User: How does a small protein grip a site made largely of exposed strand edges, where backbone groups need hydrogen-bond partners and greasy side chains lie among charged ones? The target is a SUEL-type lectin domain-containing protein from Percomorphaceae.

Target: MVCPSPPESGVIHLLSVLYGRADTTTCGENKPRQQLSNTECSQDGSLDKLLQRCEGRKVCEVNAAFFRTSDPCVGIYKYVDTHYVCIPAVHTVTCEDSVADLQCDFGPVISVIGAFYGRSDPTTCSFQRPSSQLQKTDCLRPSSEVSARCDGKHSCSIKASNSVFKDPCYGTYKYLEVSYSCVCK

Starting minibinder: EAPRFRIPDALRDGGSADAEVTVDDEPSPDVVFAYRRDDGDIWLILIALSPDDEGRIRVRVELPLD

The two are predicted to dock like this:
Amino acid sequence: MVCPSPPESGVIHLLSVLYGRADTTTCGENKPRQQLSNTECSQDGSLDKLLQRCEGRKVCEVNAAFFRTSDPCVGIYKYVDTHYVCIPAVHTVTCEDSVADLQCDFGPVISVIGAFYGRSDPTTCSFQRPSSQLQKTDCLRPSSEVSARCDGKHSCSIKASNSVFKDPCYGTYKYLEVSYSCVCK
Amino acid sequence: EAPRFRIPDALRDGGSADAEVTVDDEPSPDVVFAYRRDDGDIWLILIALSPDDEGRIRVRVELPLD
Repeated sequence: MVCPSPPESGVIHLLSVLYGRADTTTCGENKPRQQLSNTECSQDGSLDKLLQRCEGRKVCEVNAAFFRTSDPCVGIYKYVDTHYVCIPAVHTVTCEDSVADLQCDFGPVISVIGAFYGRSDPTTCSFQRPSSQLQKTDCLRPSSEVSARCDGKHSCSIKASNSVFKDPCYGTYKYLEVSYSCVCK
Repeated sequence: EAPRFRIPDALRDGGSADAEVTVDDEPSPDVVFAYRRDDGDIWLILIALSPDDEGRIRVRVELPLD
């Protein structure tokens, strides 16, 4: 039995994340030794947070505040150290009120890598939209709804709407970003 | 051709955060995954490269004291 390959596109697959400090030398040039001395400094859950934000995306931006929800070691110079690979996936973007169609050939089934609803940039799904609907770009939110409805199926249709996904930003024209693969079962 | 991304002007003008980037444990100084915005905030950019260039990517970025 031959499993069909999906159309090839590179998406982010995270391997590890450290937010903290694991040695005295990394990012340590010209810093006081007292602020480098705690080398058992790491925030729990940093990988899970970054996965929720970035897994299955083509581009993902985060700022320092994204990581700084709790300080694992006060007064210590910290760094972010992350590893990822790029994996093949079907990557689709569906504008609000359109239908996302996920499809595998006979045999393989859908396995969702990541799904996000909202807006993260001003140009995606922007054709003929007033600029006021495109300004808020910090409301792309992860959703398990696509996985819950589509995993294990040969095909799946899901409307990119507030009725399916809770509205992450009122007054903004939104889109659904999905990455999936077709896997043998 | 590898995937393309736009390097922010702040990084090109020396406003960058310290970042070390390696692909398969080799330094890759032509790929920048962190930058400092005009308000002083530091941002990481994760970019999916082509599947044909799918080595393990490591990004390491210094953050200032909180």

Reply: In the starting model, binder strand 3 pairs with the target strand around C60 and V62, and strand 4 with the one running through V80, T82 and Y84. Every structure and outcome here is computed, with no binding measurements behind it.

User: Taking that binder as the reference, does A48S+E54Q improve predicted binding?

Reply: No, it's roughly neutral. Loop residue S48 adds hydrogen bonds to the backbone of target G10 and V11, and Q54 reaches target C86. Binder Y35 loses its hydrogen bond to target E61, so gains and losses may cancel.

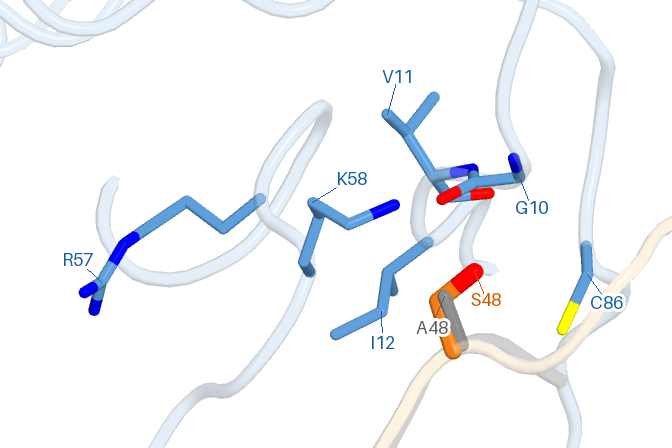
A48S near target G10, V11 and K58, with the old side chain gray, the new one orange and target residues blue. Only one of the repeated predictions is pictured each time, with dashes for its possible hydrogen bonds; the description keeps to bonds found in a majority of the models.

User: Is modelled binding better after W43F+L63Y, or not?

Reply: Not. It's worse. In the reference, W43 on strand 3 covers target E61, V62 and N63, while loop residue L63 rests against target Y19 and V80. The variant has no reliable pose, so neither substitution can be singled out.

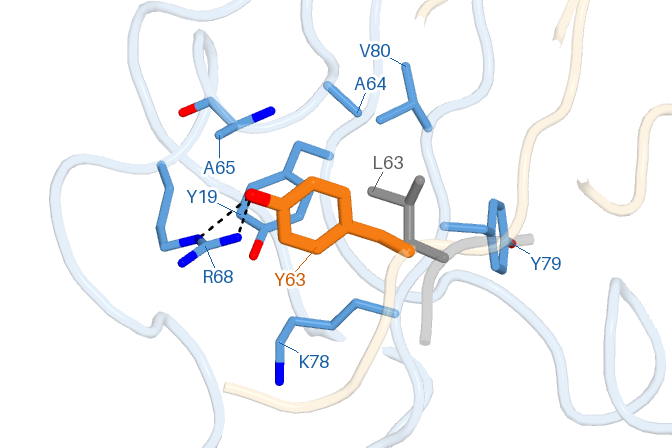
L63Y among target Y19, K78 and V80.

User: Any predicted binding penalty from L44Q+E62F?

Reply: Yes, a large one, and the binder's placement becomes uncertain. L44 on strand 3 ordinarily touches target V80, and E62 on strand 4 forms a salt bridge with target K31. Putting a polar group at a greasy contact and removing a charge pair could each hurt.

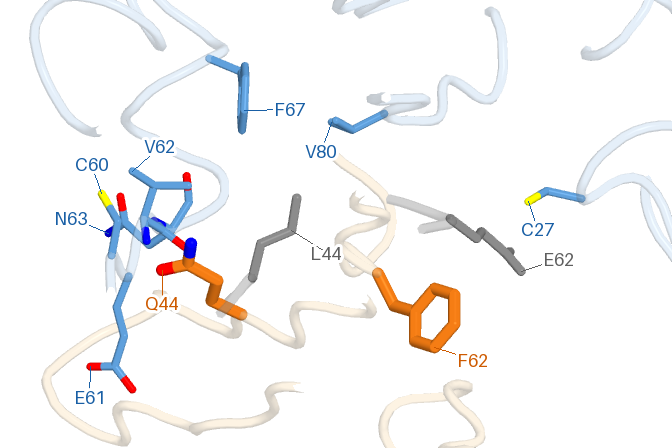
L44Q+E62F laid onto the reference pose, near target C27, V62 and V80.

User: Pick the word for the E54R+G55P variant's expected binding: stronger or weaker?

Reply: Stronger, by a lot, and it becomes the reference. In this loop, E54 has no steady contact and G55 only grazes the target. Now R54 meets target P88, while P55 lies against target C86 and makes a backbone hydrogen bond to it. Proline may stiffen the loop in a shape that extends the strand pairing, though the substitutions aren't tested separately.

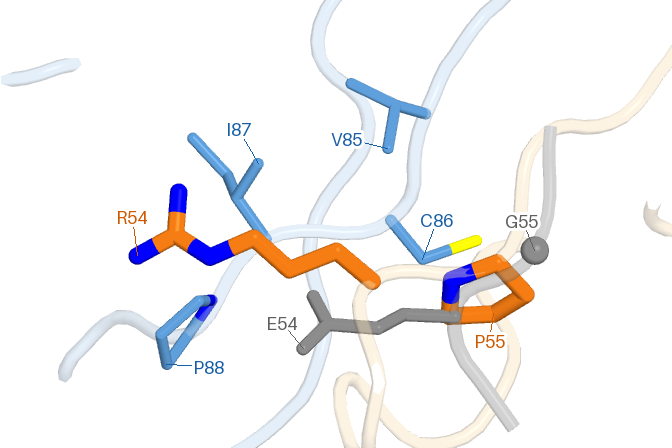
E54R+G55P beside target C86 and P88.

User: Does I57Y+L65F render the binder less effective in the predictions?

Reply: Yes, less effective. On strand 4, Y57 keeps the pairing with target Y84 but loses isoleucine's contact with target C86. In the tail, F65 adds target Q35 to leucine's contacts. The rings may fit poorly, but the contacts don't settle it.

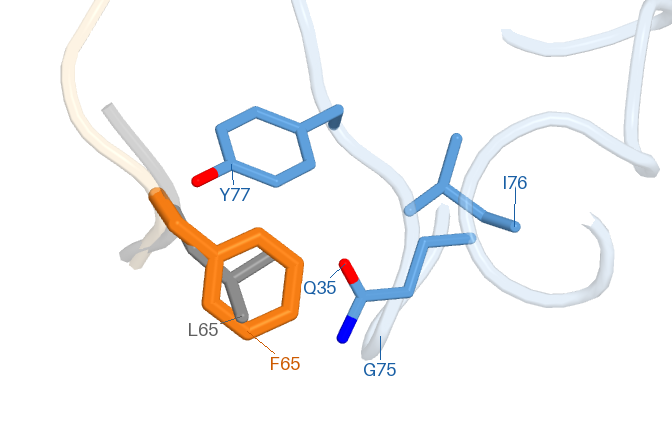
L65F near target Q35, G75, I76 and Y77.

User: What's the computed effect of I47L+A48V on binding?

Reply: Negative. L47 gains contact with target V59 and V48 with target C86, but binder L49 and I57 both lose C86. The extra bulk at position 48 may displace its neighbours.

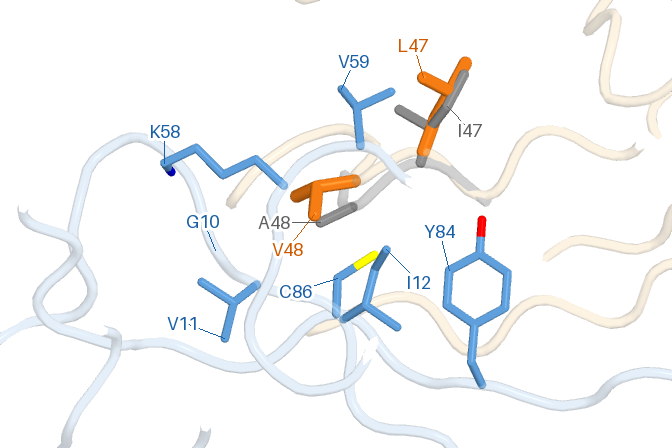
I47L+A48V near target V11, V59 and C86.

User: Does I57R+V61W improve predicted binding?

Reply: No, it makes binding much worse, with no dependable pose. Both positions sit on strand 4, pairing with target Y84 and V80 respectively. A charge at a hydrophobic contact, or a bulky indole replacing valine, might disrupt that pairing.

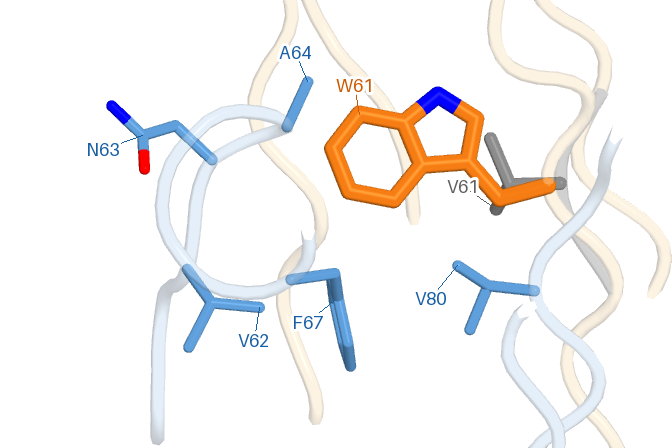
V61W near target V62, F67 and V80.

User: Is modelled binding better after R58H+R60M, or not?

Reply: Not better; about unchanged. On strand 4, H58 replaces the salt bridge to target D81 with a hydrogen bond. M60 touches target T26, C27, Y79 and D81 just as arginine does, suggesting that a long side chain serves there without charge.

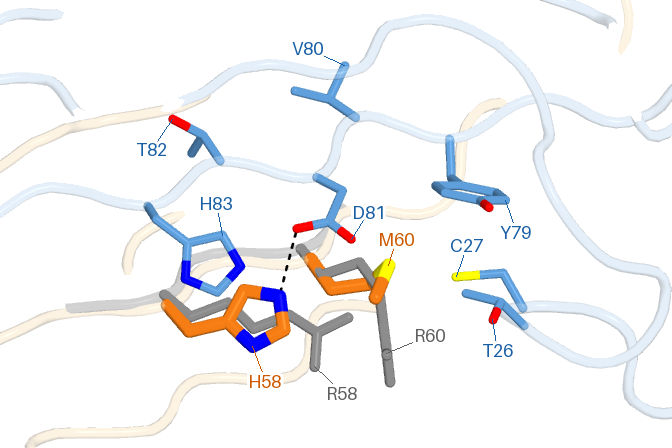
R58H+R60M near target T26, Y79, D81 and H83.

User: Any expected penalty from I57L+E62Q?

Reply: None, and no real bonus either. L57 holds target Y84 while letting go of target C86. Q62 hydrogen-bonds to target K31, apparently an adequate replacement for the salt bridge.

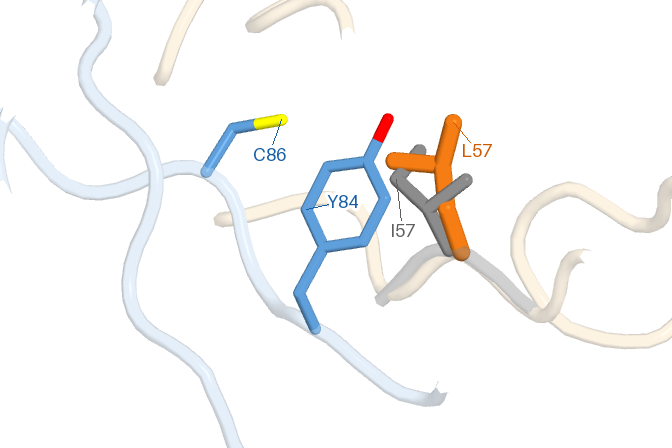
L57 from I57L beside target Y84 and C86.

User: Is predicted binding stronger or weaker for R58N+P64L?

Reply: Much weaker. N58 trades the salt bridge for hydrogen bonds to target D81, T82 and H83. In the tail, P64 only brushes target Y77, whereas L64's backbone bonds to target R68. These contacts don't explain the drop, though binder L46, R60 and L63 each lose a contact, and removing proline may loosen the tail.

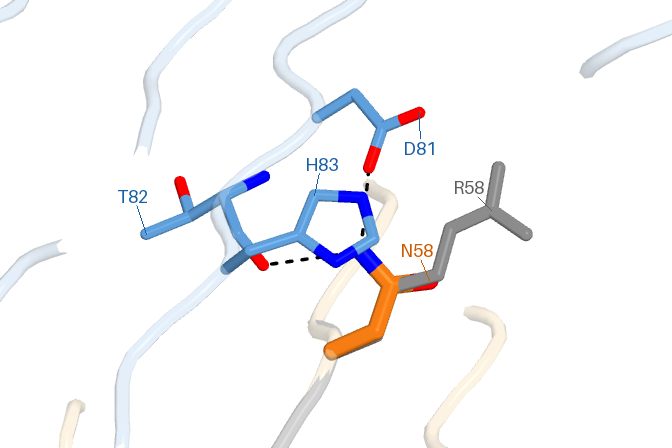
R58N beside target D81, T82 and H83.

User: Does L46I+P55L make the binder less effective in the model?

Reply: Yes, far less. On strand 3, I46 keeps target L50 and Y84 but exchanges target C54 and T82 for I12. L55 scarcely reaches the target and loses proline's backbone hydrogen bond to target C86.

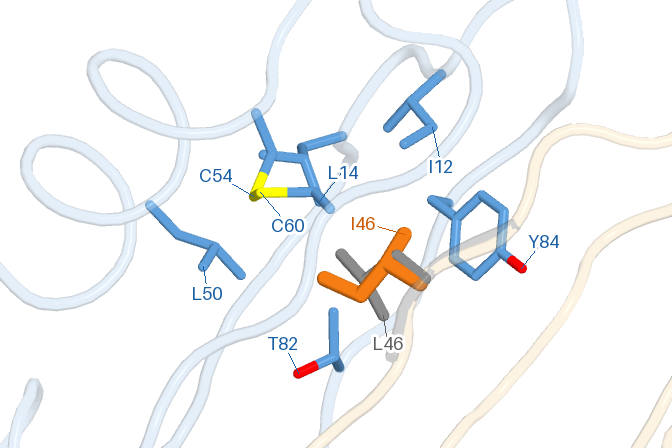
L46I among target I12, L50, C54 and Y84.

User: What's the predicted effect of L46I+R60M?

Reply: Neutral. I46 shifts its contacts as before, and M60 again preserves arginine's. Since L46I is tolerated here, P55L is the likely cause of the previous drop.

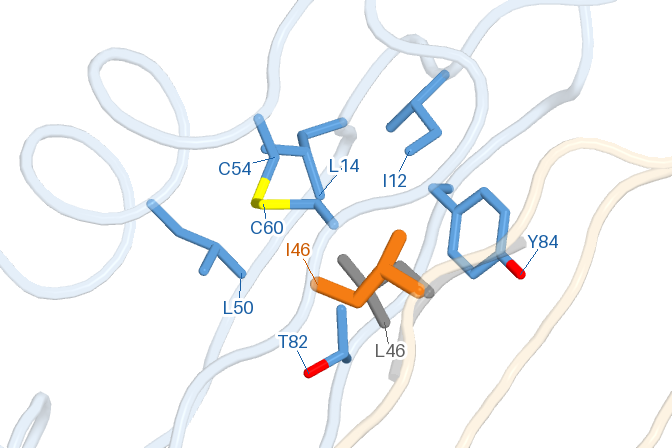
L46I near target I12, L50, T82 and Y84.

User: Does R37A+L65A improve computed binding?

Reply: No, it's roughly neutral. Strand 2 loses R37's salt bridge to target E61, and A65 gives up target G75, I76 and Y77. Both side chains seem dispensable, although binder E62's new hydrogen bond to target Y77 may compensate.

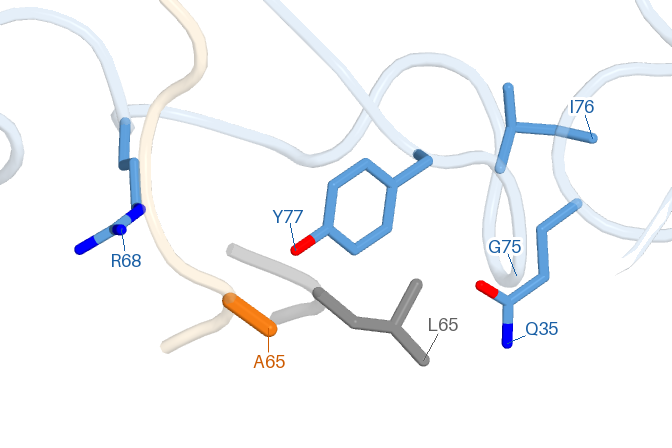
L65A near target G75, I76 and Y77.

User: Is expected binding better after A17I+I57V, or not?

Reply: Better, yes, and this becomes the reference. Loop position 17 makes no steady target contact either way, though neighbouring D18 now touches target C27. V57 keeps target Y84 and loses target C86. Valine suits strands and may seat more easily, but the contacts don't show which substitution helps.

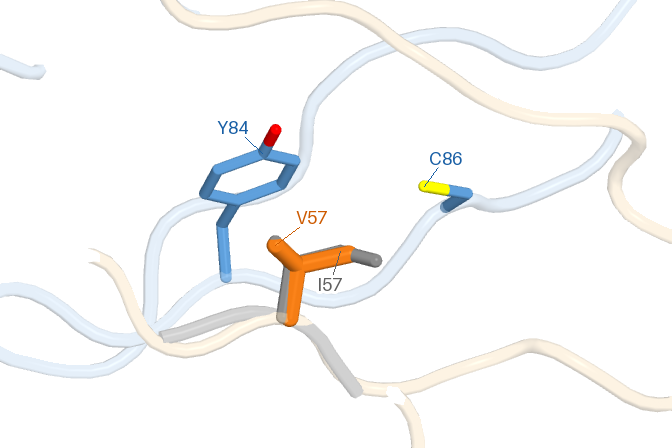
I57V beside target Y84 and C86.

User: Any predicted penalty from L49V+L65P?

Reply: Yes, a penalty. V49 still touches target C86, while P65 keeps Y77 but loses target G75 and I76. Alanine gives those up without evident cost, so proline's backbone constraint or the shorter loop side chain at 49 is the likelier cause.

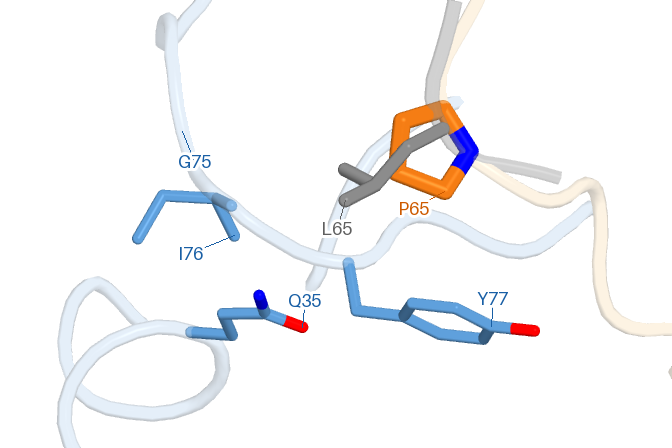
L65P near target G75, I76 and Y77.

User: Which design comes out best, and what does this target want?

Reply: The best carries A17I+E54R+G55P+I57V and is predicted to bind far better than the start.

Final binder: EAPRFRIPDALRDGGSIDAEVTVDDEPSPDVVFAYRRDDGDIWLILIALSPDDRPRVRVRVELPLD

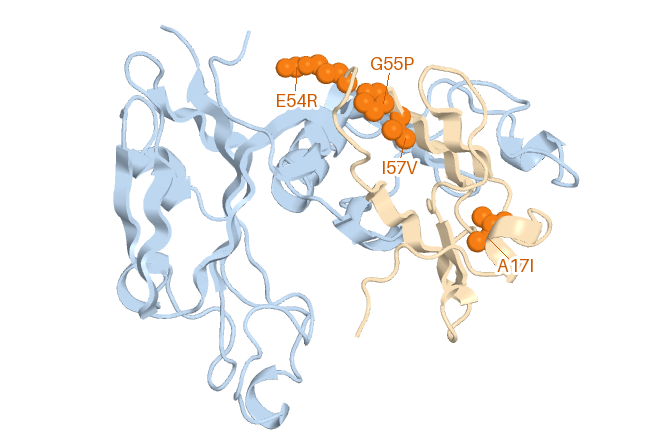
The final complex, with the target pale blue, the binder pale orange and side chains that differ from the start as orange spheres.

The predictions favor backbone pairing along both target strands: binder 44, 46 and 48 with target V62, C60 and K58, and binder 55, 57, 59, 61 and 63 with target C86, Y84, T82, V80 and K78. Proline at binder 55 is the best-supported side-chain preference, accompanied by arginine at 54.

Elsewhere on the binder, they favor leucine or isoleucine at 46, a small residue at 48 and a modest aliphatic one at 57. Positions 58 and 62 tolerate histidine and glutamine, which keep polar bonds to target D81 and K31, while 60 accepts arginine or methionine.

Paired substitutions leave individual blame uncertain, but the predictions favor keeping binder W43, L44, L49, V61, L63 and P64. They argue against leucine at 55, asparagine at 58, proline at 65, and aromatic rings at 57, 61, 62, 63 or 65.